# Minibinder variants against a bacterial DUF494 protein

The target was a bacterial DUF494 domain-containing protein. Its binding site combined an exposed, largely hydrophobic stretch of strands with the neighboring loops.

Target sequence: MLEQLRAAIVAVLNGANIGTFYPKERFSKNMNTLKEMYGQGEGIAGGYIRLKRRKRQNPYATRTTKTYTFDVVFLQSFVDDDSSQVAFEDAIDALDDAFAVDPLLSDLVDDLDDGDDTGLILDDQTPVMFCGVLCHQARMHLTVNVSS

Starting minibinder, 92 residues: SNYRFLKVEVRPEKNMSEKQAKEYEKALNAAAKKINKKGLDLQEQMQDMSGAVQALAKLAPDADFLATVELIPLKTGGIWPVQIESPQLKHT

Modelled complex:
Amino acid sequence: MLEQLRAAIVAVLNGANIGTFYPKERFSKNMNTLKEMYGQGEGIAGGYIRLKRRKRQNPYATRTTKTYTFDVVFLQSFVDDDSSQVAFEDAIDALDDAFAVDPLLSDLVDDLDDGDDTGLILDDQTPVMFCGVLCHQARMHLTVNVSS
Amino acid sequence: SNYRFLKVEVRPEKNMSEKQAKEYEKALNAAAKKINKKGLDLQEQMQDMSGAVQALAKLAPDADFLATVELIPLKTGGIWPVQIESPQLKHT
Repeated sequence: MLEQLRAAIVAVLNGANIGTFYPKERFSKNMNTLKEMYGQGEGIAGGYIRLKRRKRQNPYATRTTKTYTFDVVFLQSFVDDDSSQVAFEDAIDALDDAFAVDPLLSDLVDDLDDGDDTGLILDDQTPVMFCGVLCHQARMHLTVNVSS
Repeated sequence: SNYRFLKVEVRPEKNMSEKQAKEYEKALNAAAKKINKKGLDLQEQMQDMSGAVQALAKLAPDADFLATVELIPLKTGGIWPVQIESPQLKHT
């Protein structure tokens, strides 16, 4: 189940055509390899997901509900002081819009609800040095609910 | 560059005393002042600052710390806190 969830989430993120997303954090000491993985033109655009939490509930004697929460990290290199921030925030919206188009991850899950919220939720924006490049960074999460 | 460093703060994470963190903080603030005077573009400034963090990290290879660099855009104002992790912290 978890491997299918990772693949489905990454497929939606990549389908937004904003950058390359991976189903796990990928590290390399070789900077050229990292730039090939996350590179877009002369900069960086992409990210990764990571399982943050799994909760299990048995609301019925014969049924189990599982809630998975994934961290979703989006990174895009700074270009200039005005246009890269606005473009980055527009890209965050576009990533969430991709989940709104496929809210059940092609019928893999029951819903993407996290209380009163749904879909891709922005937790924080903090610039970071990633692969030796100053990047805008969005730390987000996605909640998926599955019954078995 | 349209950006300047305002200050650097160092937070010890593992195997680093508060005294050592303050010593690193002082050294990184001195480096930030020198970098501000070089007339570099933004990515070059950040590369030099990251290099200063890496140089200090090599002096205590078992230690983990987080450097937060306050970056000021000169045209628009405000403060961008940029986090630079020691190499070991990236893997914990």

At the start, L42, Q43 and M46 in the binder's second helix gathered around target L134. W80, V82 and I84 in its third strand covered a patch including target P127, V128 and M129, while H91 in its tail lay against target F27.

No binding measurements entered this review; every structure and effect was predicted. Each variant was made from, and compared with, the best design up to that point, called the template.

1. Once H91D was made, the predicted interaction with the target was about the same. The tail exchanged packing on target F27 for a salt bridge with target K29, and the pose shifted. The new charge pair brought no apparent net benefit, and the template was kept.

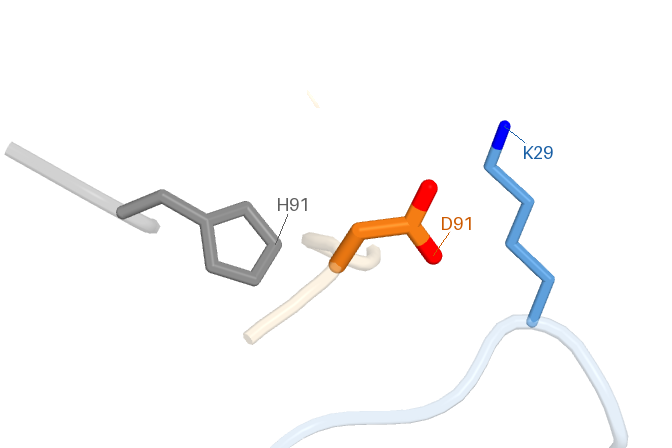
H91D near target K29, with the old binder laid onto the new pose, the old side chain gray, the new one orange and target residues blue. Dashes in these pictures mark polar contacts in a single prediction; the text goes by what most predictions agree on, which may be fewer bonds.

2. Introducing P73N increased the binder's predicted affinity. In the second strand, proline had made no steady contact, whereas asparagine hydrogen-bonded to target D81. The pose shifted, and binder Q83 gained backbone hydrogen bonds with target P127 and M129. Both the new donor and this strand pairing may have helped. P73N was carried forward.

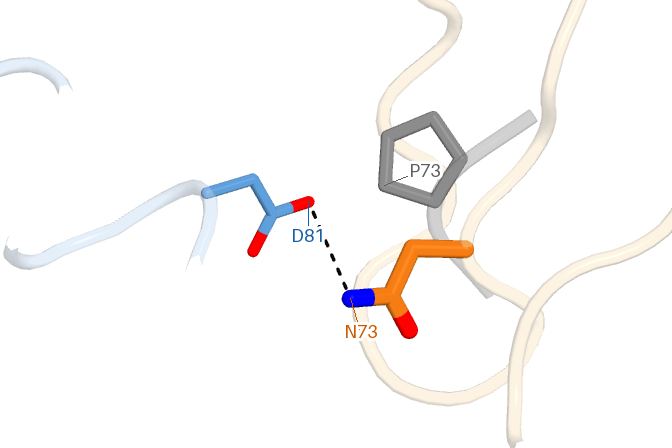
P73N beside target D81.

3. For Q43I, the computed verdict was a severely impaired binder. Glutamine in the second helix had packed against target L134 and hydrogen-bonded to its backbone. Isoleucine's side chain cannot make that bond, a plausible cause, although the variant gave no reliable pose to inspect. It was dropped.

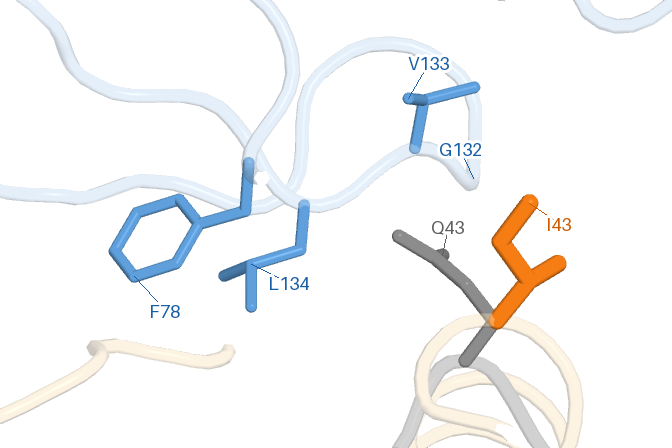
Q43I with target F78, G132, V133 and L134.

4. Modelled with the target, H91L seemed a weaker binder. Neither tail residue held a steady contact, but binder N73 and W80 lost their contacts with target D81. Local contacts did not explain this distant effect, and histidine stayed.

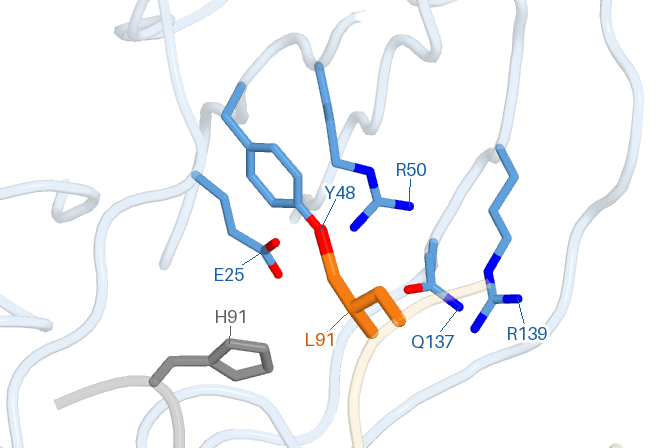
H91L with target E25, Y48 and R50, the old binder laid onto the new pose.

5. Judged against the template, Q43I+L89W had a far looser predicted hold. It removed the glutamine bond to target L134 and enlarged a tail residue that had rested on target F27 and K29. No dependable pose emerged. Q43I alone had been similarly damaging, so the effect of L89W remained unknown. Neither was kept.

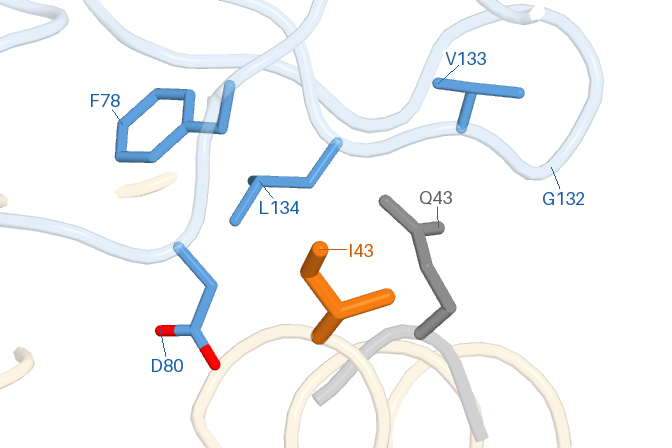
Q43I with target F78, D80 and L134.

6. Q83H was favorable for predicted binding. Histidine kept this third-strand position's packing on target T126 and backbone bonds with target P127 and M129, but gave up a hydrogen bond to target R139. Elsewhere, binder Y3 and L42 reached target D80 and binder T76 bonded to target D82, while contacts with target D81 lapsed. These exchanges offered no single explanation. Q83H joined the template.

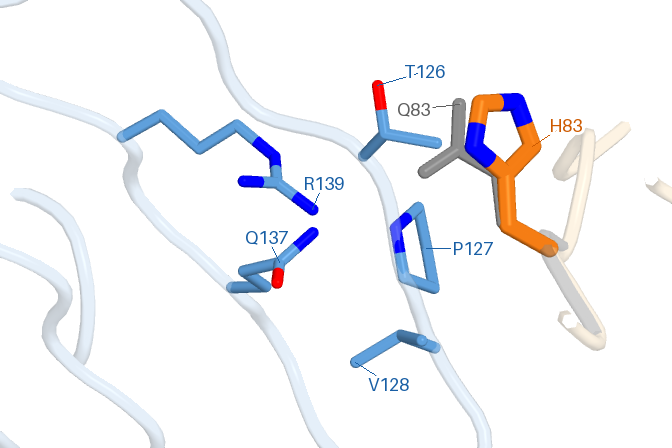
Q83H with target T126, P127, V128 and R139.

7. Once Y3F+H91D was made, the modelled interaction was undermined. In the first strand, phenylalanine retained tyrosine's packing on target F78 and D80. Binder D91 left target F27, and the bond from binder T76 to target D82 disappeared. Since H91D had been neutral earlier, the missing hydroxyl was a suspect, but Y3F was not tested alone. The template stood.

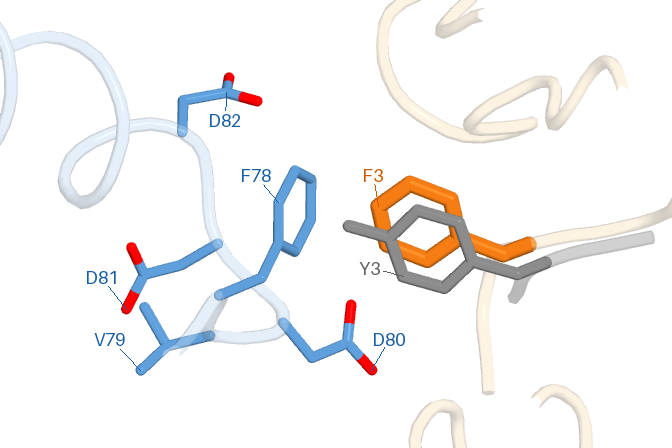
Y3F with target F78, D80, D81 and D82.

8. Introducing S1K left predicted affinity essentially unchanged. The terminal serine had only grazed target D80, and lysine found no steady partner despite the acidic loop nearby. A few contacts with that loop were lost elsewhere at no evident cost. S1K was not adopted.

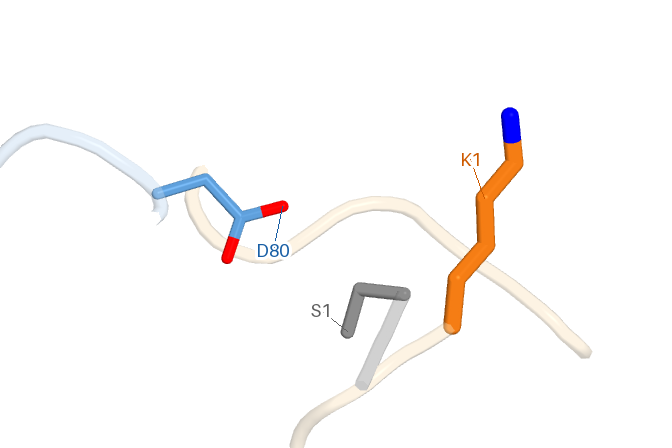
S1K near target D80.

9. For L66A+Q88F, the computed verdict was a greatly impaired binder, with no trustworthy pose. L66 in the second strand had made no steady target contact, and Q88 in the tail had merely brushed target M129, so lost contacts explained little. Shortening the leucine might have disturbed the binder's own fold, but the mutations were not separated. Both were dropped.

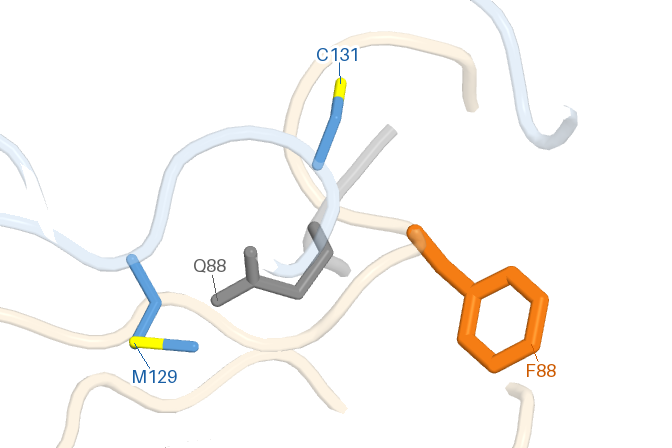
Q88F with target M129 and C131, the variant laid onto the earlier design's pose.

10. The G78K+W80F variant, modelled in the complex, seemed a stronger binder. In the third strand, lysine packed against target D81 where glycine had offered no steady contact. Phenylalanine kept target F78 and traded target Q85, P127 and H136 for D81, to which binder Y3 now hydrogen-bonded. A positive charge and a smaller ring may together have suited the acidic loop. Both entered the template.

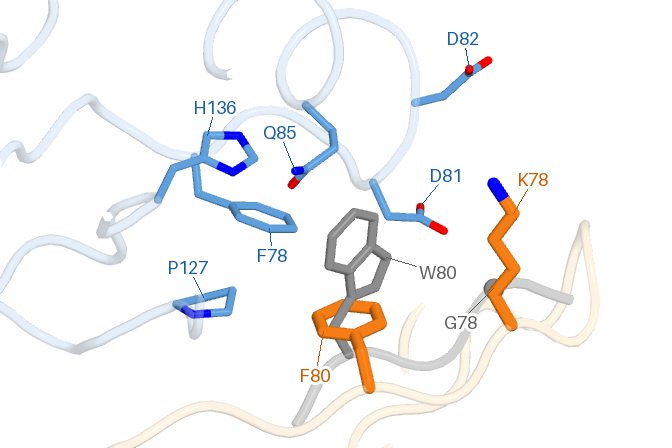
G78K+W80F with target F78, D81, Q85, P127 and H136.

11. Compared with the template, N73H+H91Y had a looser predicted hold. N73 had regained its hydrogen bond to target D81 in the template, and histidine lost it, while binder Y3 lost its bonds there too. In the tail, tyrosine exchanged histidine's contact with target E25 for target F27 and S28. Disruption around target D81 was a plausible cause, though neither mutation was isolated. Neither was retained.

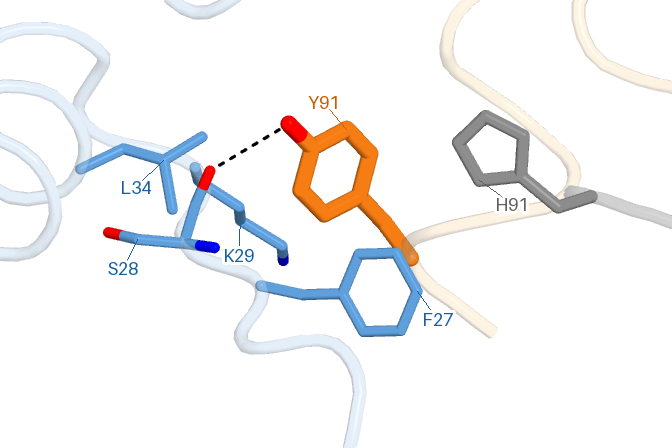
H91Y with target F27, S28 and K29, the old binder laid onto the new pose.

12. M46S+H83M was unfavorable for predicted binding. Serine in the second helix still touched target M129 and L134 and added hydrogen bonds to the backbone of target G132 and L134. Binder M83 preserved the strand pairing but lost packing on target T126 and V128. The pose shifted, and binder Y3 left target D81. The added bonds apparently did not repay these losses, and the pair was dropped.

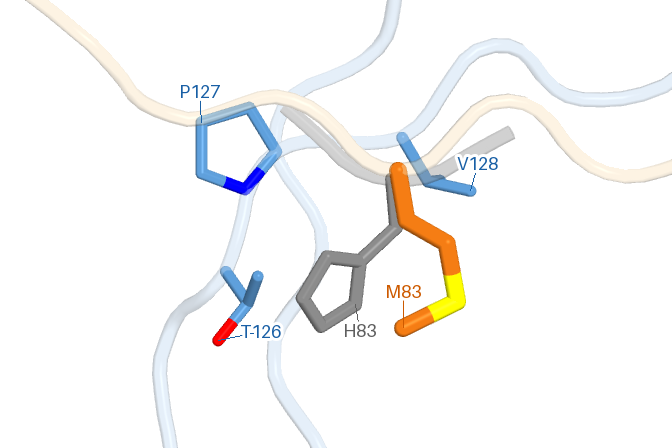
H83M with target T126, P127 and V128.

13. Once F5I+K78R was made, the predicted interaction was strengthened. Where lysine had only packed against target D81, arginine formed a salt bridge and a hydrogen bond to its backbone, as its broad guanidinium group allows. Position 5 in the first strand made no steady target contact before or after. Arginine was the likelier contributor, but an internal effect of F5I could not be excluded. Both were carried forward.

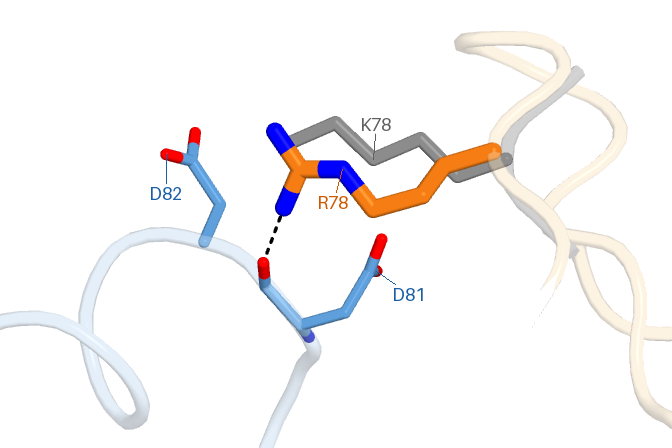
K78R with target D81 and D82.

14. Introducing V82R+H83N sharply decreased predicted affinity and left no credible pose. In the third strand, V82 had nestled among target P127, V128 and L134, while H83 paired with the target's backbone. A long, charged arginine probably fitted that hydrophobic patch poorly, though H83N may have shared the blame. The template was unchanged.

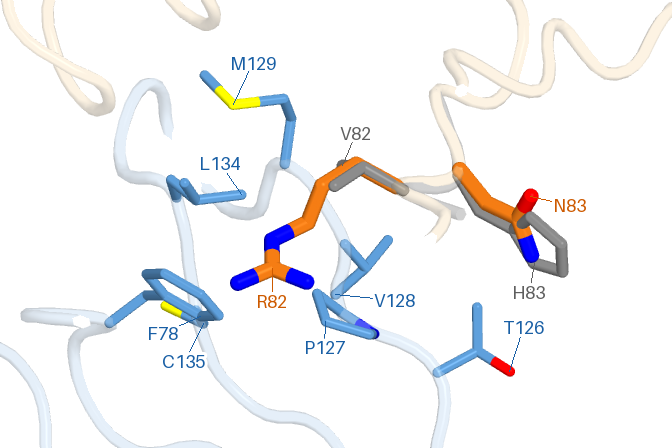
V82R+H83N with target T126, P127, V128 and L134, the variant laid onto the earlier design's pose.

15. For I84A+H91D, the computed verdict was a much poorer binder. Alanine in the third strand scarcely reached target M129, which isoleucine had covered, and the tail lost its backbone bond to target R50. The pose shifted, separating binder Q47 from target G132 and binder S50 from target M129. Given the earlier tolerance of H91D, lost hydrophobic bulk at position 84 was the likelier cause. The pair was discarded.

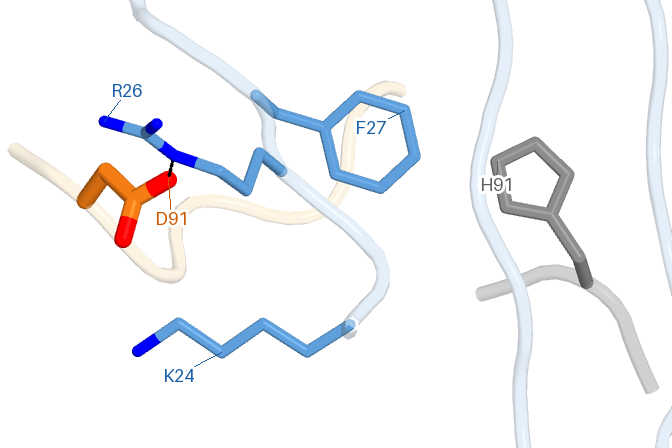
H91D with target K24, R26 and F27, the old binder laid onto the new pose.

16. Modelled with the target, L89E+H91D seemed no different as a binder. Position 89 moved from target F27 to target K29, and position 91 traded its bond to target R50 for glancing contact with target R26 and F27. These tail contacts appeared dispensable, which also pointed to I84A in the previous variant. The template stayed.

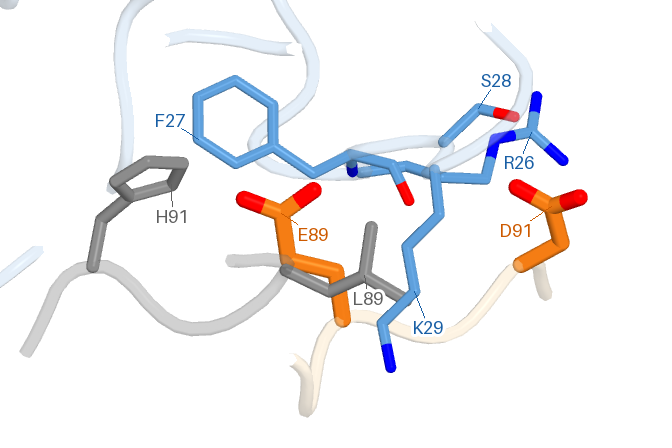
L89E+H91D with target R26, F27 and K29, the old binder laid onto the new pose.

17. Judged against the template, R78A+E85Q had a looser predicted hold. The third strand lost its salt bridges to target D81 and R139, and binder Y3 and N73 lost their hydrogen bonds to target D81. Charge pairing seemed to matter, although this variant could not divide the cost between the bridges. It was not kept.

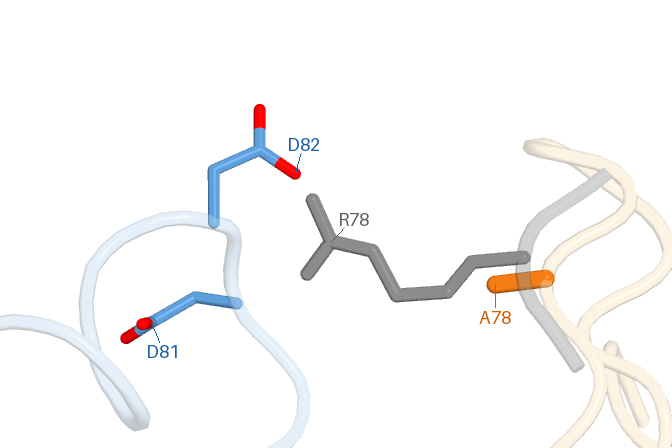
R78A with target D81 and D82.

18. T92W was neutral for predicted binding. The terminal threonine had hardly met target R50, whereas tryptophan lay against target F27, C131 and G132. Extra packing from a presumably mobile chain end seemed to be worth little, and threonine stayed.

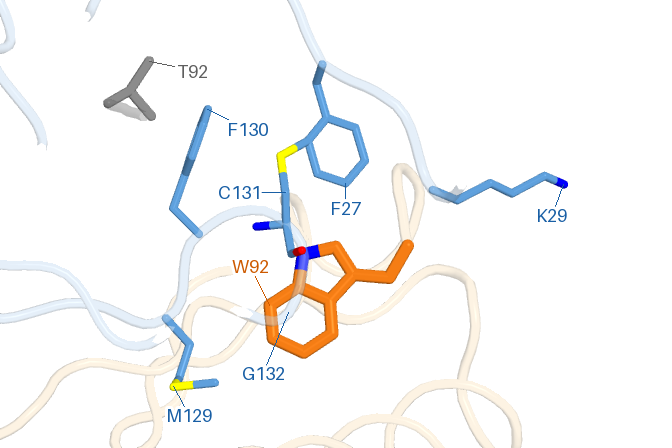
T92W with target F27, C131 and G132, the old binder laid onto the new pose.

19. Once R78Q was made, the predicted interaction was weakened. Glutamine kept neither the salt bridge nor the backbone bond with target D81, and binder Y3 and N73 again lost their bonds to it. This single mutation suggested that arginine supported the whole polar network in a way a neutral amide could not. Arginine was retained.

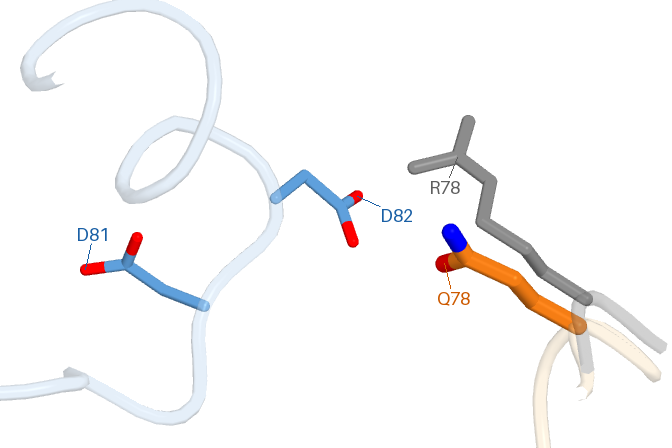
R78Q with target D81 and D82.

The best design overall was variant 13, which carried F5I+P73N+G78R+W80F+Q83H relative to the start. Its predicted binding was far better than the starting design's, and its interface was modelled with confidence.

Final sequence: SNYRILKVEVRPEKNMSEKQAKEYEKALNAAAKKINKKGLDLQEQMQDMSGAVQALAKLAPDADFLATVELINLKTGRIFPVHIESPQLKHT

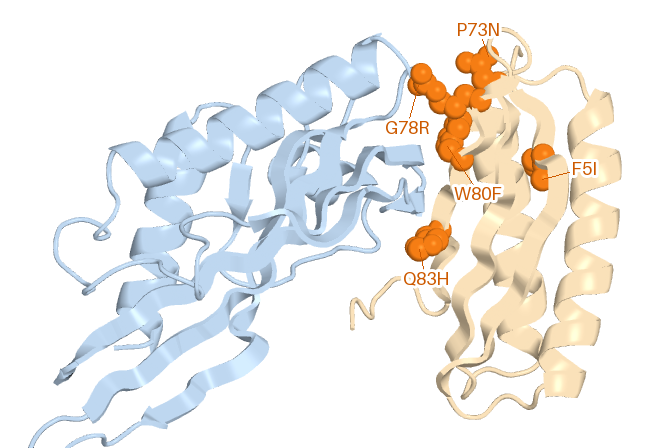
The whole final complex, with the target pale blue, the binder pale orange and side chains that differ from the start as orange spheres.

The predictions favored hydrophobic cover over target F78, P127, V128, M129 and L134, supplied by binder L42, M46, F80, V82 and I84. Alongside it, they favored a glutamine at binder position 43 that could bond to the target's backbone, and histidine at 83, where the binder's strand paired with target P127 and M129. At target D81, they favored a positive charge supported by hydrogen-bond donors: binder R78, Y3 and N73. Binder E85 complemented target R139, though its separate value was untested.

The clearest changes to avoid, each predicted to cost binding on its own, were isoleucine at binder position 43, glutamine in place of arginine at 78, and leucine at 91. Paired mutations also argued, less directly, against a charge at 82 and smaller side chains at 46, 66 or 84. New contacts from the tail brought no predicted gain. What the models favored was an intact hydrophobic center, backbone hydrogen bonds beside it, and donors and positive charge facing the target's acidic loop.